The target was a DUF1844 domain-containing protein from Verrucomicrobiaceae.

Target sequence: MMDNDPRFADFVILQAQNAGMFLGQVPNPVSGQPEIRIEAARSVLDSLEMLENKTTGNRTPEEDKLLQTALLNLRSLYSEVEARKPPGES

Starting minibinder sequence: PNFFAGILADKADLKEVIKRFEKRLKELKEEAAKTGSEVAKTLAIMYKAYIKNLKEAEKEKNQ

Predicted complex (target, then binder):
Amino acid sequence: MMDNDPRFADFVILQAQNAGMFLGQVPNPVSGQPEIRIEAARSVLDSLEMLENKTTGNRTPEEDKLLQTALLNLRSLYSEVEARKPPGES
Amino acid sequence: PNFFAGILADKADLKEVIKRFEKRLKELKEEAAKTGSEVAKTLAIMYKAYIKNLKEAEKEKNQ
Repeated sequence: MMDNDPRFADFVILQAQNAGMFLGQVPNPVSGQPEIRIEAARSVLDSLEMLENKTTGNRTPEEDKLLQTALLNLRSLYSEVEARKPPGES
Repeated sequence: PNFFAGILADKADLKEVIKRFEKRLKELKEEAAKTGSEVAKTLAIMYKAYIKNLKEAEKEKNQ
């Protein structure tokens, strides 16, 4: 029986916060303005996907639920933001 | 607008995450004051925002 590792949850939540910022869901706290940074958001998704891959079979049900929920929501948001290209396409 | 509330819907320990993030913020503020580290100053700004967002999400989940 595995115990939760609070560092796992903290890392996932921290990365979700950064991805949300890079995808324009909250303002950048340094600049005070929403700034979409697609490549930075991709990098965060890569990190969470790496974590998923490297911890396969080694997550508690709670850790798995948090990680899978984060990935589902972030992938959906990333796809939506990426699909919204700058105006000027014709 | 709480993207984070959707992520946290099934977790019971959001208060503990906030406590750990608040501890980290205190450490970053102390490091910035002691050393003048620009990295610590920037991270303190970031952690203050992380905590604010989590507290807002907690409030929405408890409503």

All structures and binding effects described here were computed, not measured.

The first trial made the substitution F21I in the starting binder, which served as the initial working design, and predicted affinity decreased. Phe21, in the binder's second helix, had rested against target Asp10 and Leu14. Isoleucine reached only Leu14, and the neighbouring binder Arg20 also lost its packing against Asp10. The shorter, branched side chain probably covered this stretch of target helix less well than the ring, and Phe21 was retained.

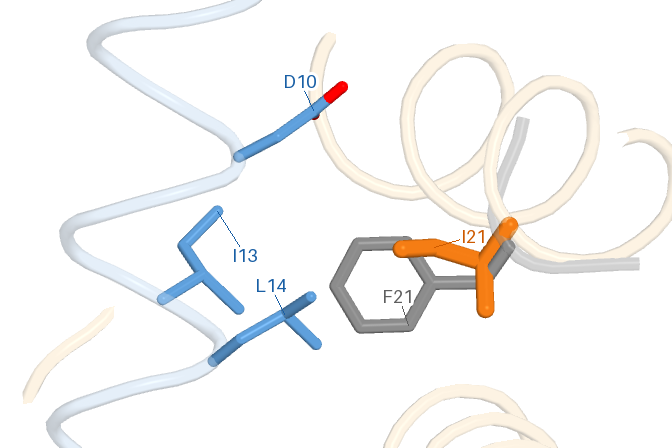
F21I beside target Asp10, Ile13 and Leu14, with the old side chain in gray, the new one in orange and target residues in blue. In every panel, a dashed line is a polar contact in that particular model; the text goes by what most predictions agree on, which may be fewer bonds.

With Y50P, the binder was predicted to rank far below the working design. Tyr50, in the third helix, had lain against target Leu14 and Gln17, with a backbone hydrogen bond involving Gln17 and a hydrogen bond to Asn18. Proline kept the packing but neither bond. Nearby, binder Ile45 lost target Pro29 and Val30, and binder Met46 lost target Met21. Proline has no amide hydrogen to donate within a helix, so these wider losses may have reflected a distorted backbone.

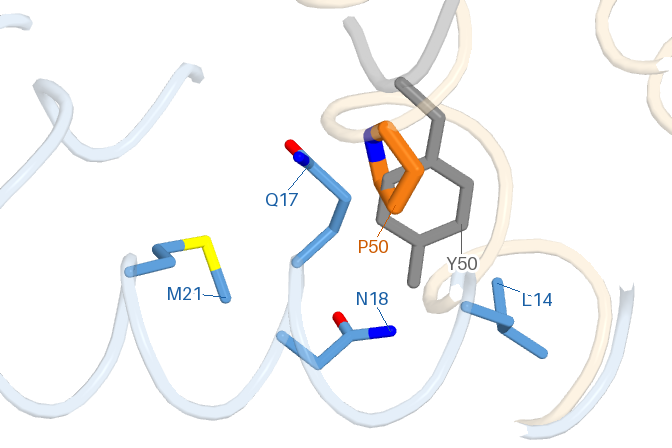
Y50P with target Leu14, Gln17, Asn18 and Met21.

After Y50L, the binder was expected to bind about as before. Leucine also gave up the hydrogen bonds while staying against target Leu14 and Gln17. In the first helix, binder Phe3 exchanged target Leu77 for Ala16 and Val26, and binder Phe4 gained target Ile13. The tyrosine's bonds thus appeared dispensable when a helix-compatible hydrophobic residue took its place, although the new contacts may have compensated. The working design kept Tyr50.

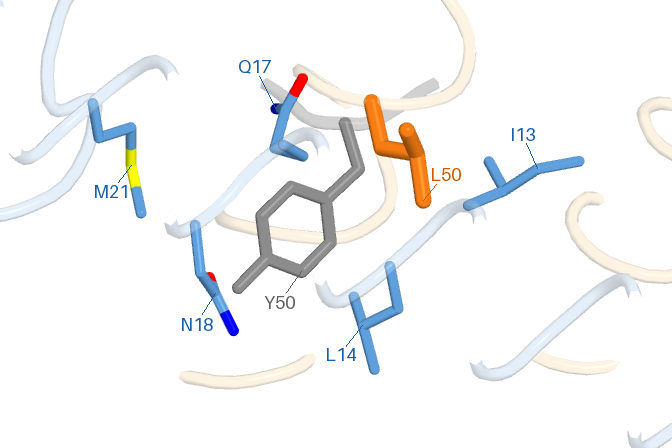
Y50L with target Ile13, Leu14, Gln17, Asn18 and Met21.

Once F21R and M46Q were made together, the modelled binder gripped the target far more loosely than the working design did. Its pose shifted. Arg21 met target Ile13 instead of Asp10 and Leu14. Met46, in the third helix, had covered target Met21, Pro29 and Val30, whereas glutamine left that patch for Leu14 and Gln17. Making both hydrophobic residues polar plausibly undermined the original fit, but their effects could not be separated. Neither was kept.

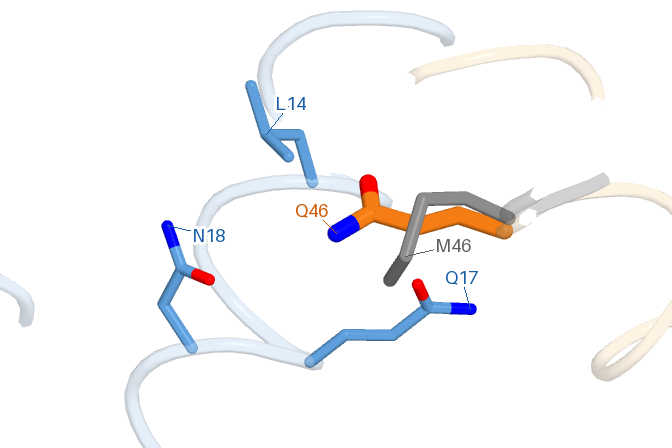
M46Q with target Leu14, Gln17 and Asn18, the old binder laid onto the new pose.

Introducing D10A gave tighter predicted binding. Asp10, in the binder's first helix, had formed a salt bridge with target Lys65. Alanine gave up the charge pair but sat against Lys65, Leu66 and Thr69. An exposed salt bridge often contributes little because water competes for both charges, and a small, helix-favoring residue may have let the helices settle together more closely. D10A entered the working design.

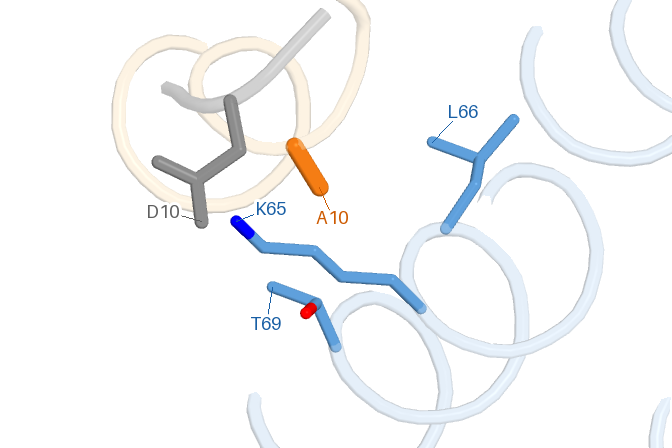
D10A with target Lys65, Leu66 and Thr69.

The substitution Y47R amounted to a neutral change in predicted binding. Tyr47, in the third helix, had only grazed target Leu14, and arginine did the same. A backbone hydrogen bond appeared elsewhere, between binder Ala12 and target Glu62, without evident benefit. Position 47 seemed peripheral enough to accept a long, charged side chain, but the working design kept tyrosine.

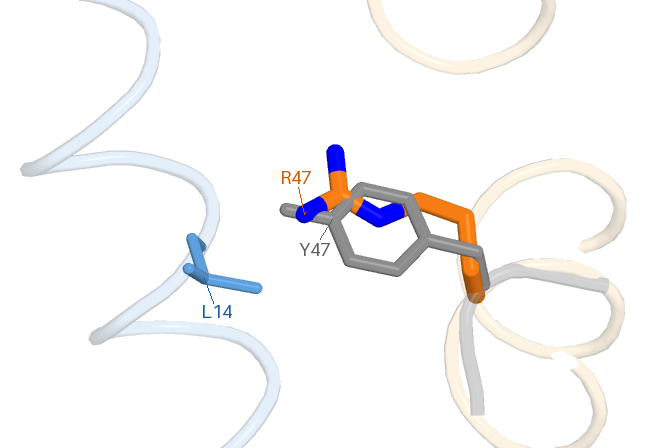
Y47R with target Leu14.

Following F4Y and I7F, both in the first helix, predicted affinity fell relative to the working design. Phe4 had contacted target Gln17 and Val26, and tyrosine kept only Gln17. Ile7 had nestled against target Ala70, Asn73 and Leu74, whereas phenylalanine lay against Ile13, Ala16 and Leu66. The ring may have been too large for the isoleucine's site, though the added hydroxyl at position 4 could also have been responsible. Both substitutions were dropped.

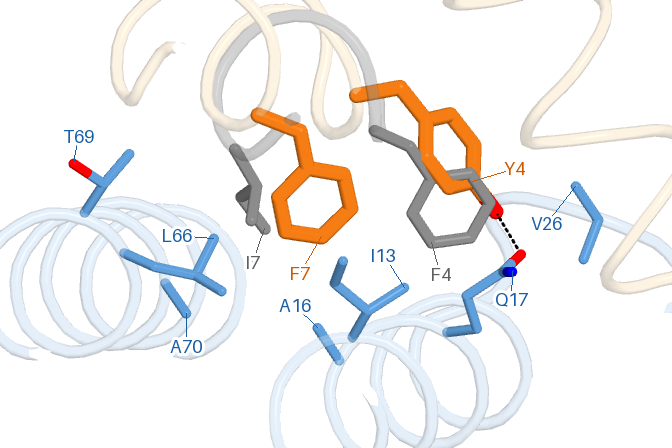
I7F and F4Y with target Ile13, Ala16, Gln17, Val26, Leu66, Thr69 and Ala70.

With Y47I, the binder likely ranked below the working design, according to the prediction. Isoleucine, like tyrosine and arginine before it, made only marginal contact with target Leu14. The contacts did not explain the decline, and Tyr47 stayed.

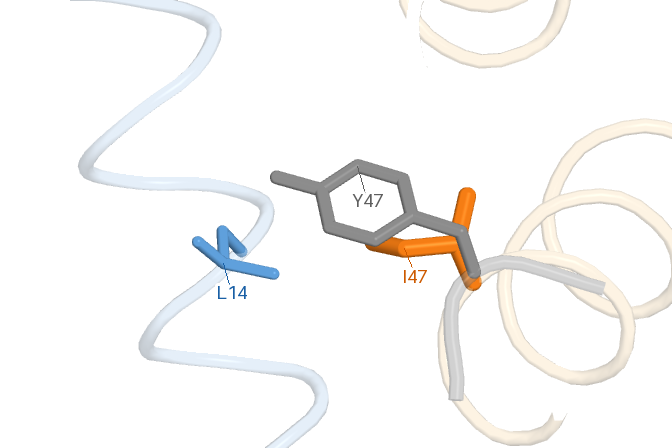
Y47I with target Leu14.

After F4L, the binder was predicted to bind more tightly. Leucine remained against target Gln17 but no longer reached Val26. Next to it, binder Phe3 gained target Ala16 and lost Leu77, while binder Ala10 lost target Thr69. The interface had not obviously grown, so the benefit may have come from a smaller, more flexible hydrophobic side chain letting the start of the helix seat better. F4L joined D10A in the working design.

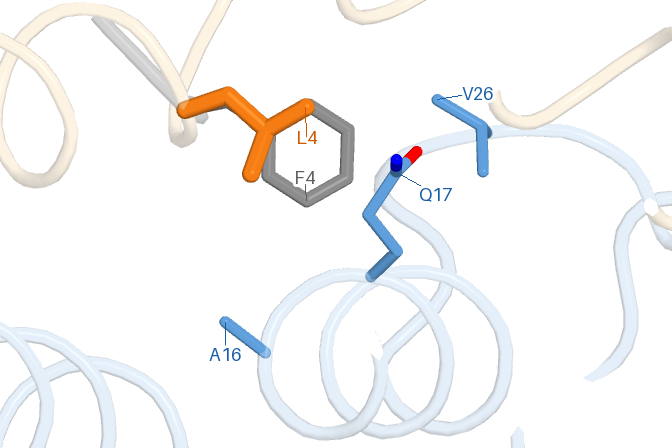
F4L with target Ala16, Gln17 and Val26.

Once I7L and L54F were introduced, the computed grip on the target was far looser than that of the working design. Leu7 kept target Ala70 but traded Asn73 and Leu74 for Leu66 and Thr69. In the third helix, Leu54 had only brushed target Ile13 and Gln17, and phenylalanine made firmer contact with Ile13. However, binder Tyr50 lost its backbone hydrogen bond with Gln17, and binder Ala10 lost target Lys65. Either the altered branching at position 7 or the added bulk at position 54 could have disturbed the fit, and the pair was discarded.

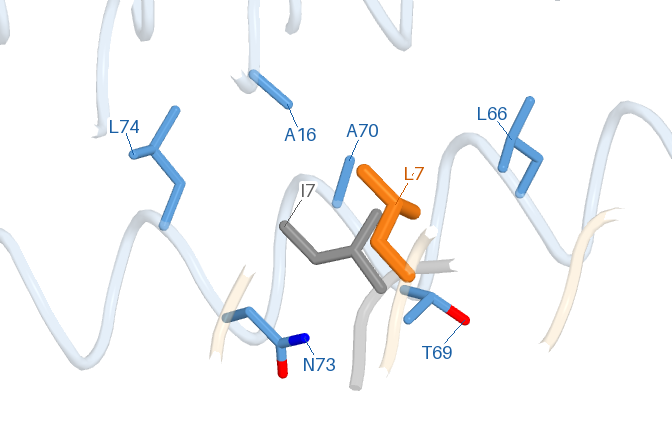
I7L with target Ala16, Leu66, Thr69, Ala70, Asn73 and Leu74.

Introducing F3Y left predicted binding steady. Phe3 had contacted target Ala16, Gly20 and Gln25. Tyrosine kept Gly20 and Gln25 and formed hydrogen bonds to the backbone of Ala16 and Gln17. These bonds may only have repaid the cost of removing water from the hydroxyl, and the substitution was not adopted.

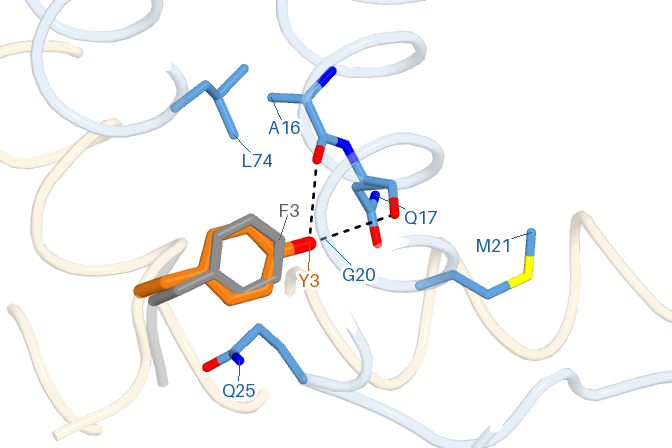
F3Y with target Ala16, Gln17, Gly20, Met21, Gln25 and Leu74.

The combination of F3E and M46F was a predicted improvement. Glu3 left target Ala16 and Gly20 to lie along Asn73 and Leu77. It formed backbone hydrogen bonds with Gln25 and Asn73 and a further hydrogen bond to Gln25, despite lying near the like charge of target Glu80. Binder Asn2 and Leu4 also engaged Gln25, the latter through a backbone hydrogen bond, and Leu4 gained Ala16.

Phe46 covered the same target Met21, Pro29 and Val30 as methionine had. The gain could have come from polar anchoring of the binder's N-terminus, from a rigid ring on that hydrophobic patch, or from both. The two substitutions were carried into the working design.

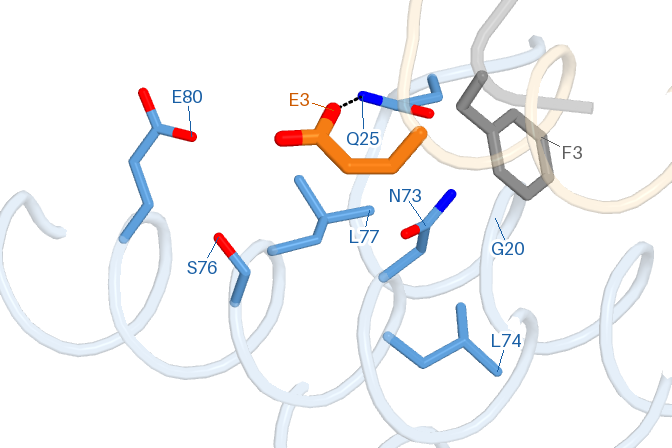
F3E with target Gly20, Gln25, Asn73, Leu74, Ser76, Leu77 and Glu80.

Following F46K and Y47W, predicted affinity dropped sharply from that of the working design. Lys46 lost target Met21 and merely skimmed Asn18, Pro29 and Val30, while Trp47 made fuller contact with target Leu14 than tyrosine had. Binder Glu3 also lost hydrogen bonds with target Gln25 and Asn73. A charged residue on the hydrophobic patch was a plausible cause, consistent with the earlier trial containing M46Q, but neither trial changed position 46 alone. The pair was rejected.

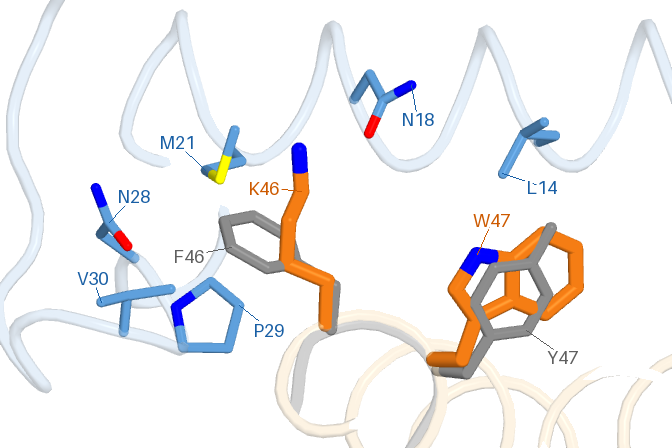
F46K and Y47W with target Leu14, Asn18, Met21, Asn28, Pro29 and Val30.

With E3H and A10Y, the binder fell far below the working design in predicted binding. His3 removed the like-charge pairing with target Glu80, hydrogen-bonded to Asn73 and stayed against Leu77, but kept only the backbone bond with Gln25. Tyr10 added target Lys65 to the Thr69 contact that alanine had been making. Elsewhere, binder Asn2, Ile7 and Lys11 lost target Gln25, Thr69 and Ala9, respectively. Weaker anchoring at Gln25 or crowding at position 10 might have been responsible, and neither substitution was kept.

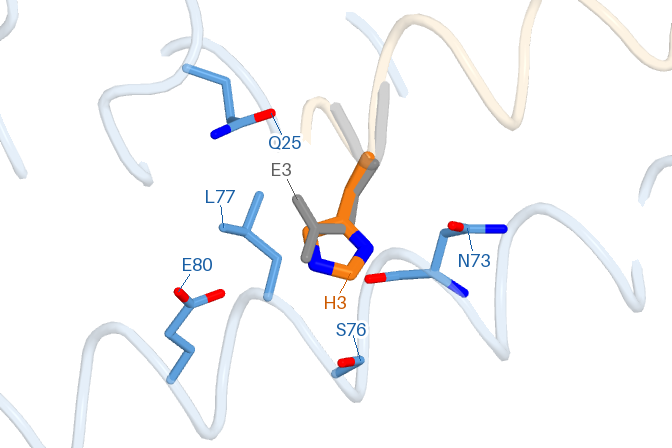
E3H with target Gln25, Asn73, Ser76, Leu77 and Glu80.

After L4F, which restored the starting residue, the binder was expected to bind more loosely. Phenylalanine touched more of the target, adding Gly20, Gln25 and Val26 to Ala16 and Gln17. Yet the hydrogen bonds from binder positions 3 and 4 to Gln25 disappeared, as did the contact from binder Asn2, and Glu3 bonded to target Ser76 instead. The ring seemed to displace its neighbours. Leucine had now been favored over phenylalanine in two backgrounds, and it remained.

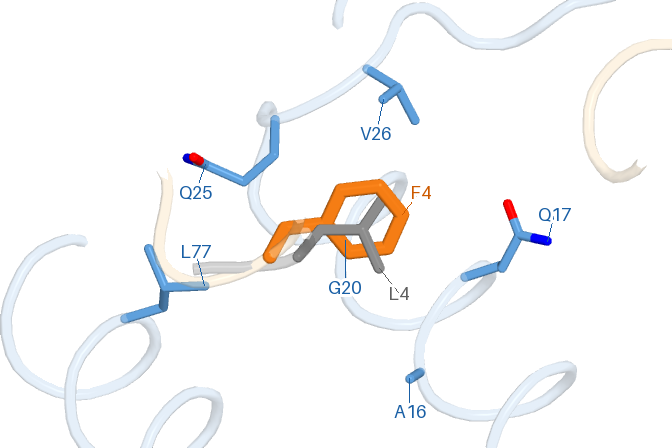
L4F with target Ala16, Gln17, Gly20, Gln25, Val26 and Leu77.

Once Y50H was made, the binder was predicted to hold the target far more loosely than the working design did. Histidine preserved a hydrogen bond to target Asn18 and stayed against Gln17, but lost Leu14 and the backbone bond with Gln17. Binder Asn2 and Glu3 also let go of target Gln25, and new contacts from binder Tyr47 and Leu54 did not make up the difference. Since leucine had been tolerated without the Asn18 bond, hydrophobic bulk on an intact helix appeared to matter more here than hydrogen bonding. Tyr50 was retained.

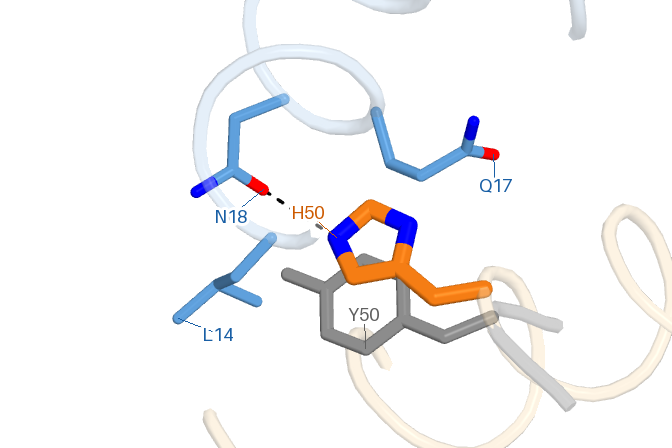
Y50H with target Leu14, Gln17 and Asn18.

Introducing L4N and I7L gave far looser predicted binding. The pose shifted, and Asn4 kept only a faint contact with target Ala16. Ile7 had been surrounded by target Ala16, Thr69, Ala70, Asn73 and Leu74, but leucine found no stable partner. Binder Asn2 and Glu3 again lost their hold on Gln25. The first helix appeared to have lost its hydrophobic footing. I7L had featured in two large setbacks, though never alone, so its share remained uncertain. The working design was left unchanged.

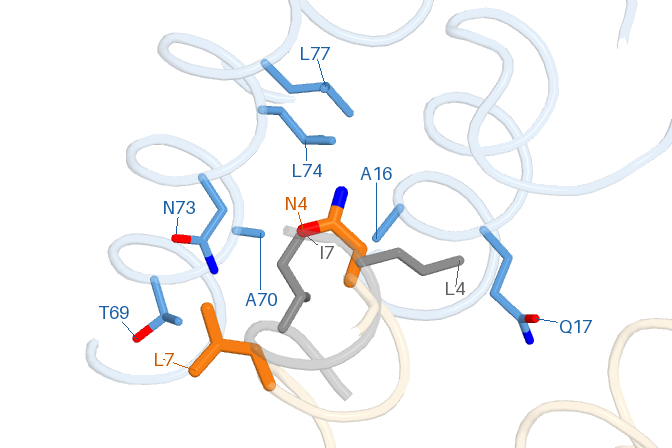
I7L and L4N with target Ala16, Gln17, Thr69, Ala70, Asn73, Leu74 and Leu77.

The best design overall carried F3E, F4L, D10A and M46F. It was predicted to bind far better than the starting binder, and its interface was modelled with confidence.

Final binder sequence: PNELAGILAAKADLKEVIKRFEKRLKELKEEAAKTGSEVAKTLAIFYKAYIKNLKEAEKEKNQ

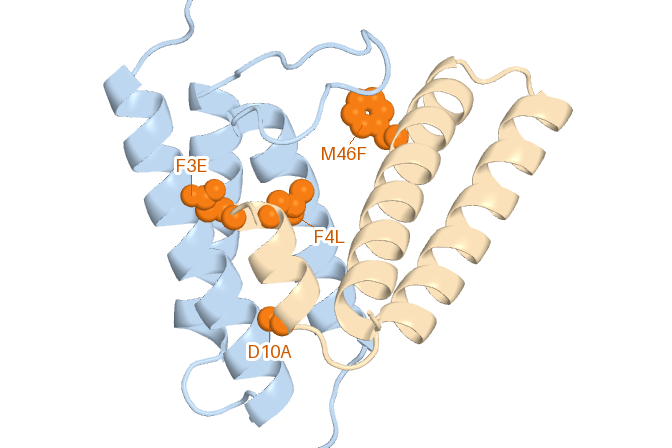
The final complex, with the target in pale blue, the binder in pale orange and the side chains that differ from the start as orange spheres.

In the binder's first helix, the predictions favored compact nonpolar side chains: Leu4 against target Ala16 and Gln17, Ile7 between target Ala16 and the helix bearing Ala70 and Leu74, and Ala10 beside target Thr69, even at the expense of a salt bridge. Ahead of these, the best design used Glu3 in a hydrogen-bond network with target Gln25 and Asn73, although that residue was only introduced alongside Phe46.

In the second helix, the predictions favored the ring of Phe21 over target Asp10 and Leu14, next to the salt bridge from binder Arg20 to Asp10. In the third, they favored a large hydrophobic residue at position 46 on target Met21, Pro29 and Val30, and tyrosine or leucine at position 50 against target Leu14 and Gln17.

Single substitutions argued against phenylalanine at binder position 4, isoleucine at 21 or 47, and proline or histidine at 50. Paired substitutions argued, less firmly, against replacing Ile7, placing a bulky residue at 10, or putting strongly polar side chains at 4, 21 or 46. Overall, the predictions favored hydrophobic side chains sized to their sites, and gave no reliable reward for added contacts that came at the cost of neighbouring ones.